A leucine near the end of a surface helix, flanked by a second leucine and a tyrosine, marks the site studied here on a mismatch-specific DNA-glycosylase from a Bacillota bacterium. The binder is a 79-residue minibinder. Target and binder are modeled together, so every structure and binding outcome below is a prediction, not a measurement.

Target sequence: MNRLPDYLRKKMKILFIGYNPGLRSAELGHHYAGRSNSFFPFLYQSGLISEPLTYEDDALLLPVYGYGLTNLVSRPSLGIKDLTKEDYREGAALLLSKLLLYKPKIAAYVGIGVYKNFSGRHHIKPGLQEDPIVTGVVDFVLPSTSGLNRMAYKEKLAWFSKLKDLAERKGGLS

Starting binder: MDEREKARIFDEALDRTADRFAEVLRTDEDAEVRMPKFQEILAELAKPLVDFGGPSRRYIRQAEKLAREFGLDDDDDDR

In silico complex, binder last:
Amino acid sequence: MNRLPDYLRKKMKILFIGYNPGLRSAELGHHYAGRSNSFFPFLYQSGLISEPLTYEDDALLLPVYGYGLTNLVSRPSLGIKDLTKEDYREGAALLLSKLLLYKPKIAAYVGIGVYKNFSGRHHIKPGLQEDPIVTGVVDFVLPSTSGLNRMAYKEKLAWFSKLKDLAERKGGLS
Amino acid sequence: MDEREKARIFDEALDRTADRFAEVLRTDEDAEVRMPKFQEILAELAKPLVDFGGPSRRYIRQAEKLAREFGLDDDDDDR
């Protein structure tokens, strides 16, 4: 079972940062390929992308839209409860290196727990975060798009719409 | 661990990182080959920051300064 490729470059408009690959995503070799995952539907419905792409199109996000894809932890697992302290330590160091090197305009953390475990910060809420971790990189927290997340669908989508508004203000979508 | 010990550990990591950046830059390799190497070197620099309880602004600024000194963040200067 292969690790998912990262999609990274200089001058990314948004880097989307997941938790880690689920087993289905790792098996298929595509980000957010889990059944009932709303990541691609939310991208389209929010207007972040102009075509109704699916997980099969994840490699297109970077060249077409400037959206990178990575995870906090690269090791696939059945669920996040299977992740160890060492997974988070290694993943946090790798993620910090990617932010320092590639400096996306926006780092979009897909799940409150992703940002919490990366930053070590407390009382995290969705939305724009204060005090950027890396200079010039805006931190924005999204709810998890997993089907296990019990937040109302329209509430999750609204956070993706707010991300779109932020990206337009940063000159990112044109 | 007290702040003096953290600073000493991180200063040593910065020195090693600078040496490793210089080694990569002495090669004739293309950016596509060099970027993964820089990422790996920066990941090693980031490990003590994670161990200190997360990336503090002080140490992140030092890492950013080093990356800038070696030209790693020159996306605005591409010609």

That leucine is the target's Leu101, and Met35, Phe38, Gln39, Leu42 and Leu72 of the starting binder gather around it. The binder's second helix runs along the target's helix from there to Arg89, while its third helix and the preceding loop reach a target loop bearing Ile133 and Thr135. The binder's acidic tail lies near the target's Lys10 and Lys11. Each trial makes a mutation in the reference, the best design so far, and is ranked against it.

Trial 1 tests D78E in the binder's tail, where Asp78 forms a salt bridge with the target's Lys11. The variant ranks about level with the reference, which is retained. Glu78 keeps the negative charge but finds no lasting partner on the target. The bridge therefore seems to contribute little, as is common for exposed ion pairs on flexible ends.

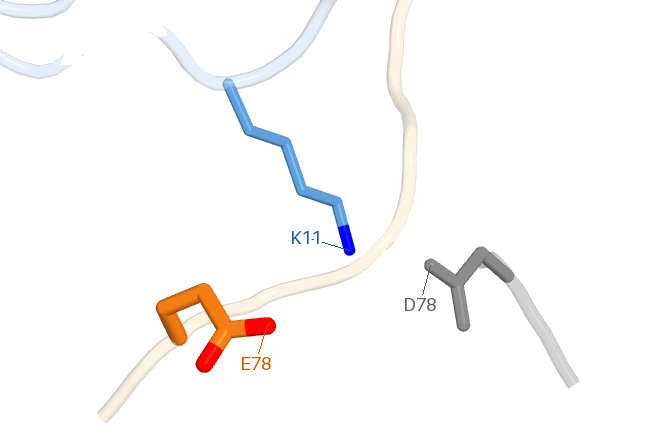
D78E near the target's Lys11, with the old binder overlaid on the new pose and, as in all close-ups, the old side chain gray, the new one orange and target residues blue. These views use one predicted model apiece and draw its polar contacts as dashes; some don't hold up in repeat predictions, and the text doesn't count them.

In trial 2, V50L enlarges a residue of the second helix that rests against the target's Arg89, Ala92 and Ala93. The design ranks worse, and Val50 stays. Leu50 still meets both alanines but loses Arg89. Alanines leave the target's helix fairly flat here, and compact valine probably fits that surface more closely than a longer side chain can.

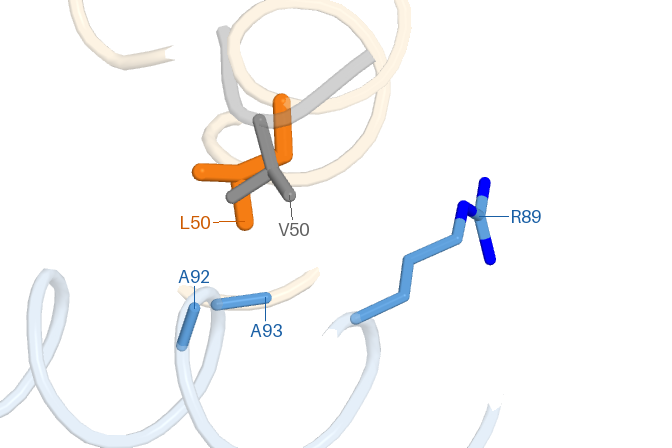
V50L beside the target's Arg89, Ala92 and Ala93.

Trial 3 introduces Q39R. Gln39, in the second helix, lies against the target's Lys98 and Leu101, and its backbone hydrogen-bonds to Ser97. This variant ranks far worse and is dropped. Its modeled placement is too uncertain for contacts to be read. One plausible cause is that a charged group is hard to accommodate so near the hydrophobic Leu101, and a positive one may also be repelled by Lys98.

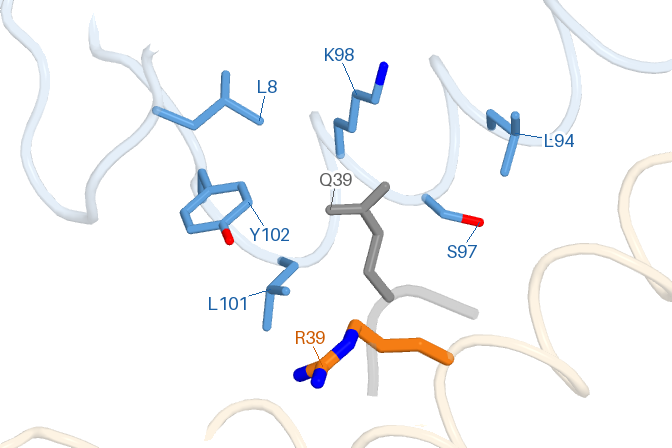
Q39R with the target's Leu8, Leu94, Ser97, Lys98, Leu101 and Tyr102.

Trial 4 makes K47R, further along the same helix, where Lys47 only grazes the target's Arg89 and Ala93. The ranking is essentially unchanged, and so is the reference. Arg47 brushes Ala93 alone, and the binder's Asp75 loses contact with the target's Lys11. Exchanging one long, positive side chain for another apparently leaves this position as loosely engaged as before.

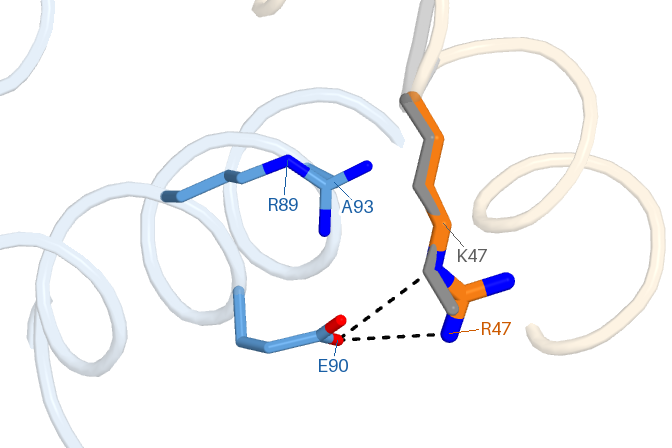
K47R near the target's Arg89, Glu90 and Ala93.

F38V, in trial 5, shrinks an aromatic residue of the second helix that presses on the target's Leu101. The result ranks far worse, so Phe38 is kept. Val38 scarcely reaches Leu101, and at a distance the binder's Pro55 parts from the target's Ile133. Valine is hydrophobic too, which suggests that size matters: the ring covers Leu101 and may also support the binder's own fold.

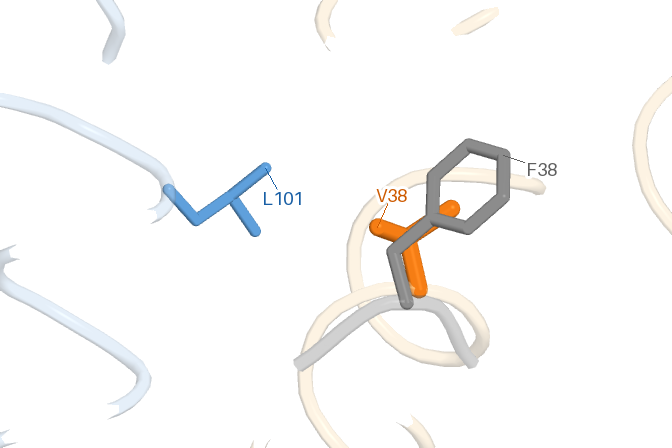
F38V next to the target's Leu101.

Trial 6 examines L72K in the loop after the third helix. Leu72 sets its side chain against the target's Leu101 and makes a backbone hydrogen bond to Lys10. With lysine there, the design ranks far worse and is discarded. Lys72 holds no stable contact with the target. The binder's Glu64 and Ala67 gain the target's Leu100, and Glu64 also meets Val134, but Pro55 loses Ile133 and Asp75 loses Lys11. A charged side chain likely prefers water to Leu101, releasing this loop and letting the binder shift.

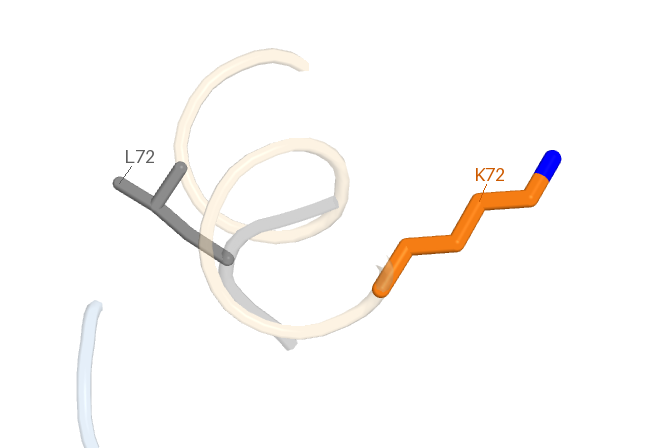
L72K, with the old binder overlaid on the new pose and no target residue near enough to draw.

Trial 7 applies K47L to the lysine that skims the target's Arg89 and Ala93. The variant ranks better and becomes the reference, so Leu47 is carried forward. The leucine sits firmly against both target residues. It probably covers the alanine's methyl group and the aliphatic stem of the arginine, while removing a positive charge from beside Arg89. Both explanations agree with the lack of gain from arginine at this position.

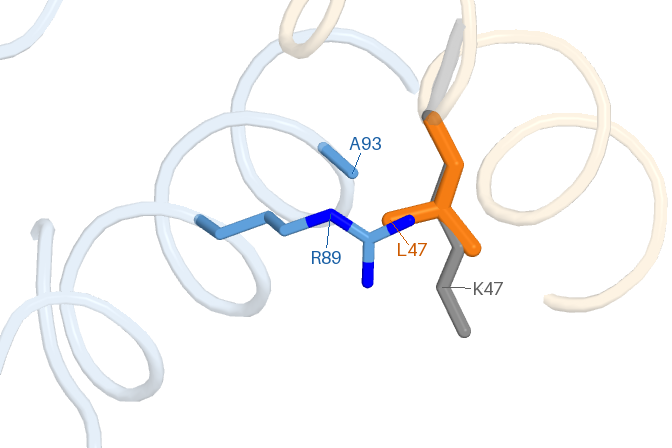
K47L beside the target's Arg89 and Ala93.

Trial 8 returns to the tail with D74Q, at an aspartate in only glancing contact with the target's Lys10. It ranks neither better nor worse and is not adopted. Gln74 makes a backbone hydrogen bond to Lys10 but gives up a negative charge near the target's lysines. These effects may cancel, or both may be small at so exposed a position.

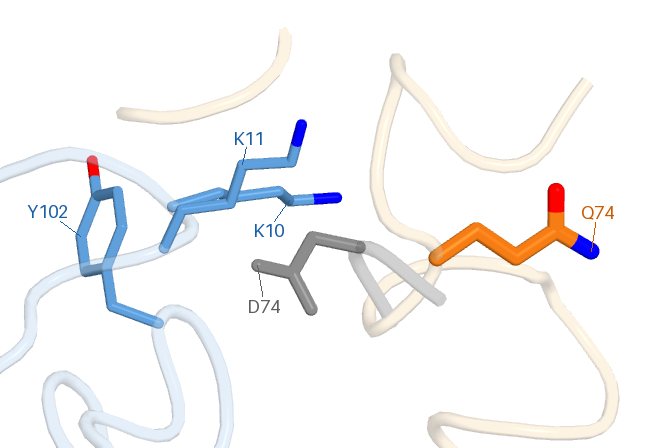
D74Q with the target's Lys10, Lys11 and Tyr102.

In trial 9, E64D shortens a side chain of the third helix by one methylene group. Glu64 lies against the target's Thr135 and hydrogen-bonds to both its side chain and its backbone. The design ranks far worse, and the glutamate remains. Asp64 leaves Thr135, touching Leu100 and forming a salt bridge with Lys103 instead. The binder's Arg57 gains the target's Asp131, and Ile60 gains Ile133 and Val134, without making up the loss. Since the charge is conserved, the likely problem is reach: hydrogen bonds depend on distance and angle, and aspartate appears too short for those to Thr135.

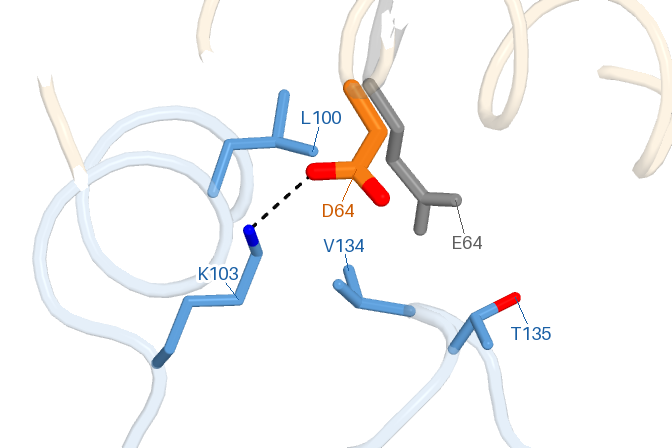
E64D among the target's Leu100, Lys103, Val134 and Thr135.

Trial 10 places L49H in the second helix, where the reference's Leu49 makes only light contact with the target's Leu96. The mutation ranks far worse and is left behind. No reliable pose emerges, and the slight original contact does not explain so large an effect. Leu49 may help pack the binder's helices together, a role poorly suited to a polar imidazole ring.

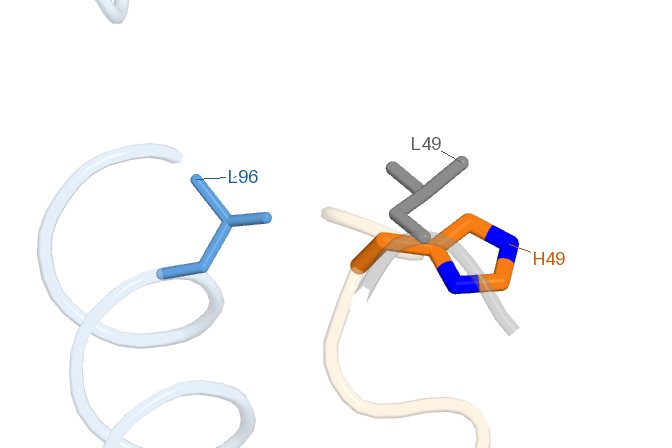
L49H near the target's Leu96, with the variant overlaid on the earlier design's pose.

Trial 11 tests L72E, again replacing the leucine that touches the target's Leu101 and bonds through its backbone to Lys10. This design ranks far worse, and Leu72 is retained. Glu72 keeps only a marginal contact with Lys10. The binder's Gln39 loses Leu101 and Pro55 loses Ile133, although Gln39 gains a backbone hydrogen bond to Ser97, Leu49 settles on Leu96 and Ala63 meets Leu100. Charges of either sign have now fared badly here, which points to loss of hydrophobic cover on Leu101 as the shared cause.

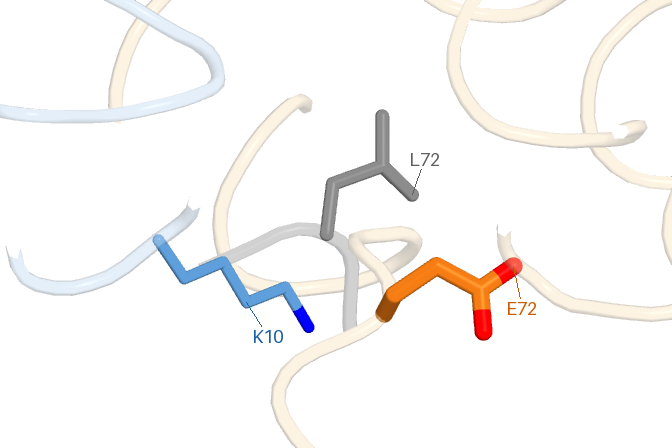
L72E near the target's Lys10, with the old binder overlaid on the new pose.

Trial 12 substitutes Q39I at the glutamine that rests on the target's Lys98 and Leu101. The two designs rank about the same, so the reference keeps Gln39. Ile39 preserves those contacts, adds Tyr102 and hydrogen-bonds to Ser97 through its backbone. The binder's Ala43 gains Ala93 and Glu64 gains Leu100, but Met35 loses Lys10 and Phe38 loses Leu101. The gains and losses may offset each other, and the glutamine's amide appears dispensable.

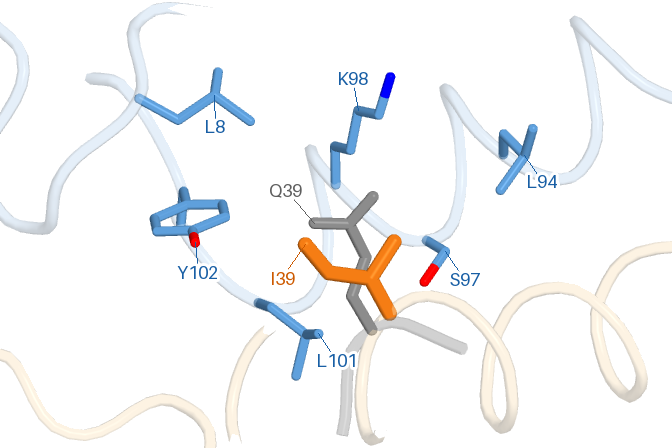
Q39I with the target's Leu8, Leu94, Ser97, Lys98, Leu101 and Tyr102.

Q39D, in trial 13, puts a short acidic side chain in place of the same glutamine, next to the target's Lys98 and Leu101. It ranks far worse and is not kept. The contacts do not account for this: Asp39 forms a salt bridge with Lys98, hydrogen-bonds to Ser97 and still touches Leu101, while the binder's Ala43 gains a backbone bond to Ser97. Stripping water from a partly buried charge may cost more than these bonds return. That reading fits the whole series, in which glutamine and isoleucine are tolerated but arginine and aspartate are not.

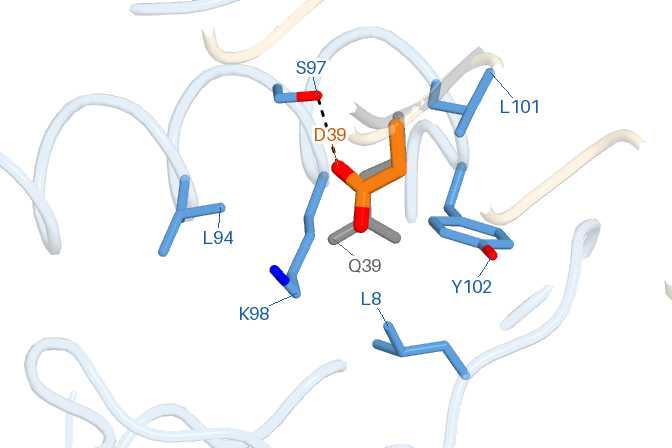
Q39D with the target's Leu8, Leu94, Ser97, Lys98, Leu101 and Tyr102.

Trial 14 makes P55L in the loop between the second and third helices, where Pro55 touches the target's Ile133. The design ranks better and takes over as the reference, now carrying both Leu47 and Leu55. Leu55 keeps Ile133 and also reaches Phe118. Leucine projects further from the backbone than the proline ring does, so it probably buries more of the hydrophobic patch formed by these target residues.

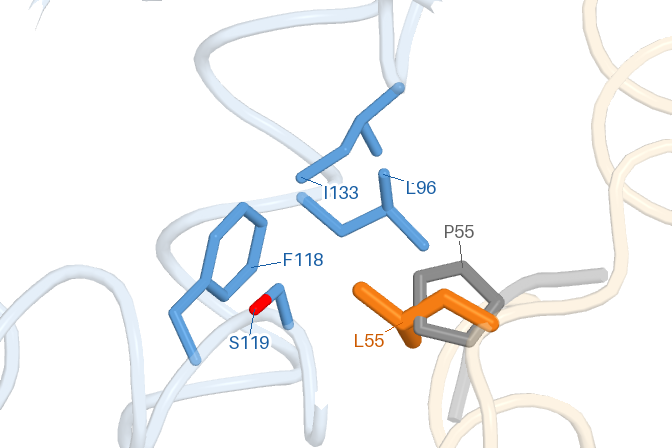
P55L beside the target's Leu96, Phe118, Ser119 and Ile133.

In trial 15, A43T enlarges an alanine of the second helix that faces the target's Leu94. No clear change in rank follows, and the alanine stays. Thr43 touches Ala93 as well as Leu94 and hydrogen-bonds to Ser97, while the binder's Gln39 gains Leu94 and Asp75 gains Lys11. The new bond may merely replace bonds to water, and threonine's lower helix propensity could offset the added packing.

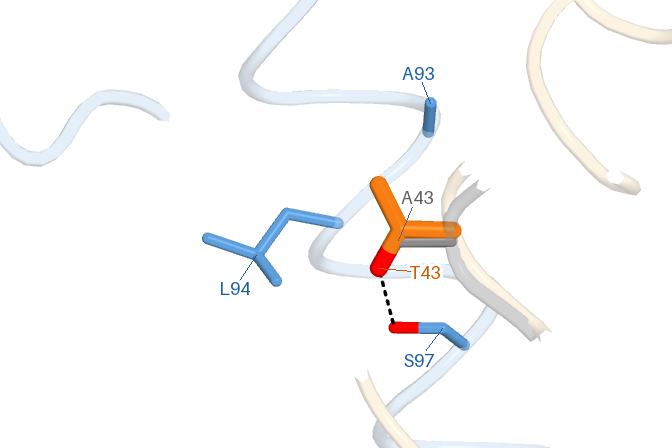
A43T with the target's Ala93, Leu94 and Ser97.

Trial 16 tests M35L in the second helix, where Met35 contacts the target's Lys10, Leu101 and Tyr102. The variant ranks on a par with the reference and is not adopted. Leu35 loses Lys10 but holds Leu101 and Tyr102, suggesting that covering this hydrophobic pair is the position's main job.

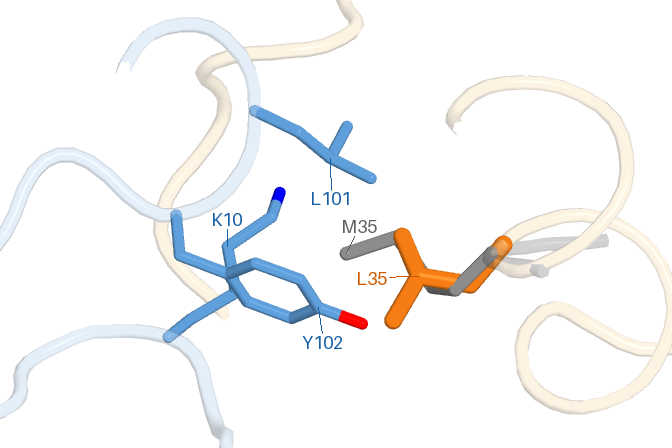
M35L beside the target's Lys10, Leu101 and Tyr102.

The best design overall is K47L/P55L, which ranks far better than the starting binder and has a confidently predicted interface. In its model, the binder's Arg57 also forms a salt bridge with the target's Asp131 and a hydrogen bond to the backbone of Pro132, though no trial tests this residue.

Final binder: MDEREKARIFDEALDRTADRFAEVLRTDEDAEVRMPKFQEILAELALPLVDFGGLSRRYIRQAEKLAREFGLDDDDDDR

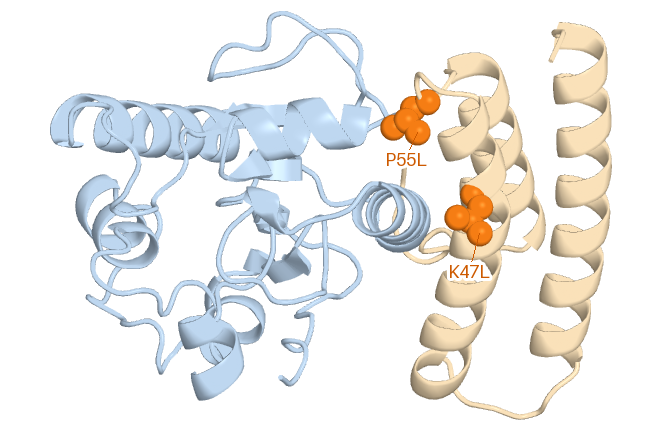
The final complex, with the target pale blue, the binder pale orange and the side chains that differ from the start as orange spheres.

Against this target, the predictions favor hydrophobic cover around Leu101: a large side chain such as phenylalanine at binder position 38, leucine at 72, methionine or leucine at 35, and an uncharged residue at 39. They favor leucine at 47, over the target's Arg89 and Ala93, and at 55, against Phe118 and Ile133. They also prefer compact valine at 50, leucine over histidine at 49, and a glutamate at 64 long enough to hydrogen-bond to Thr135. The changes to avoid are charges at 39 or 72, smaller side chains at 38 or 64, and extra bulk at 50. Threonine at 43 and the tested tail mutations leave predicted binding about the same, and a new salt bridge or hydrogen bond is not in itself a sign of a better design.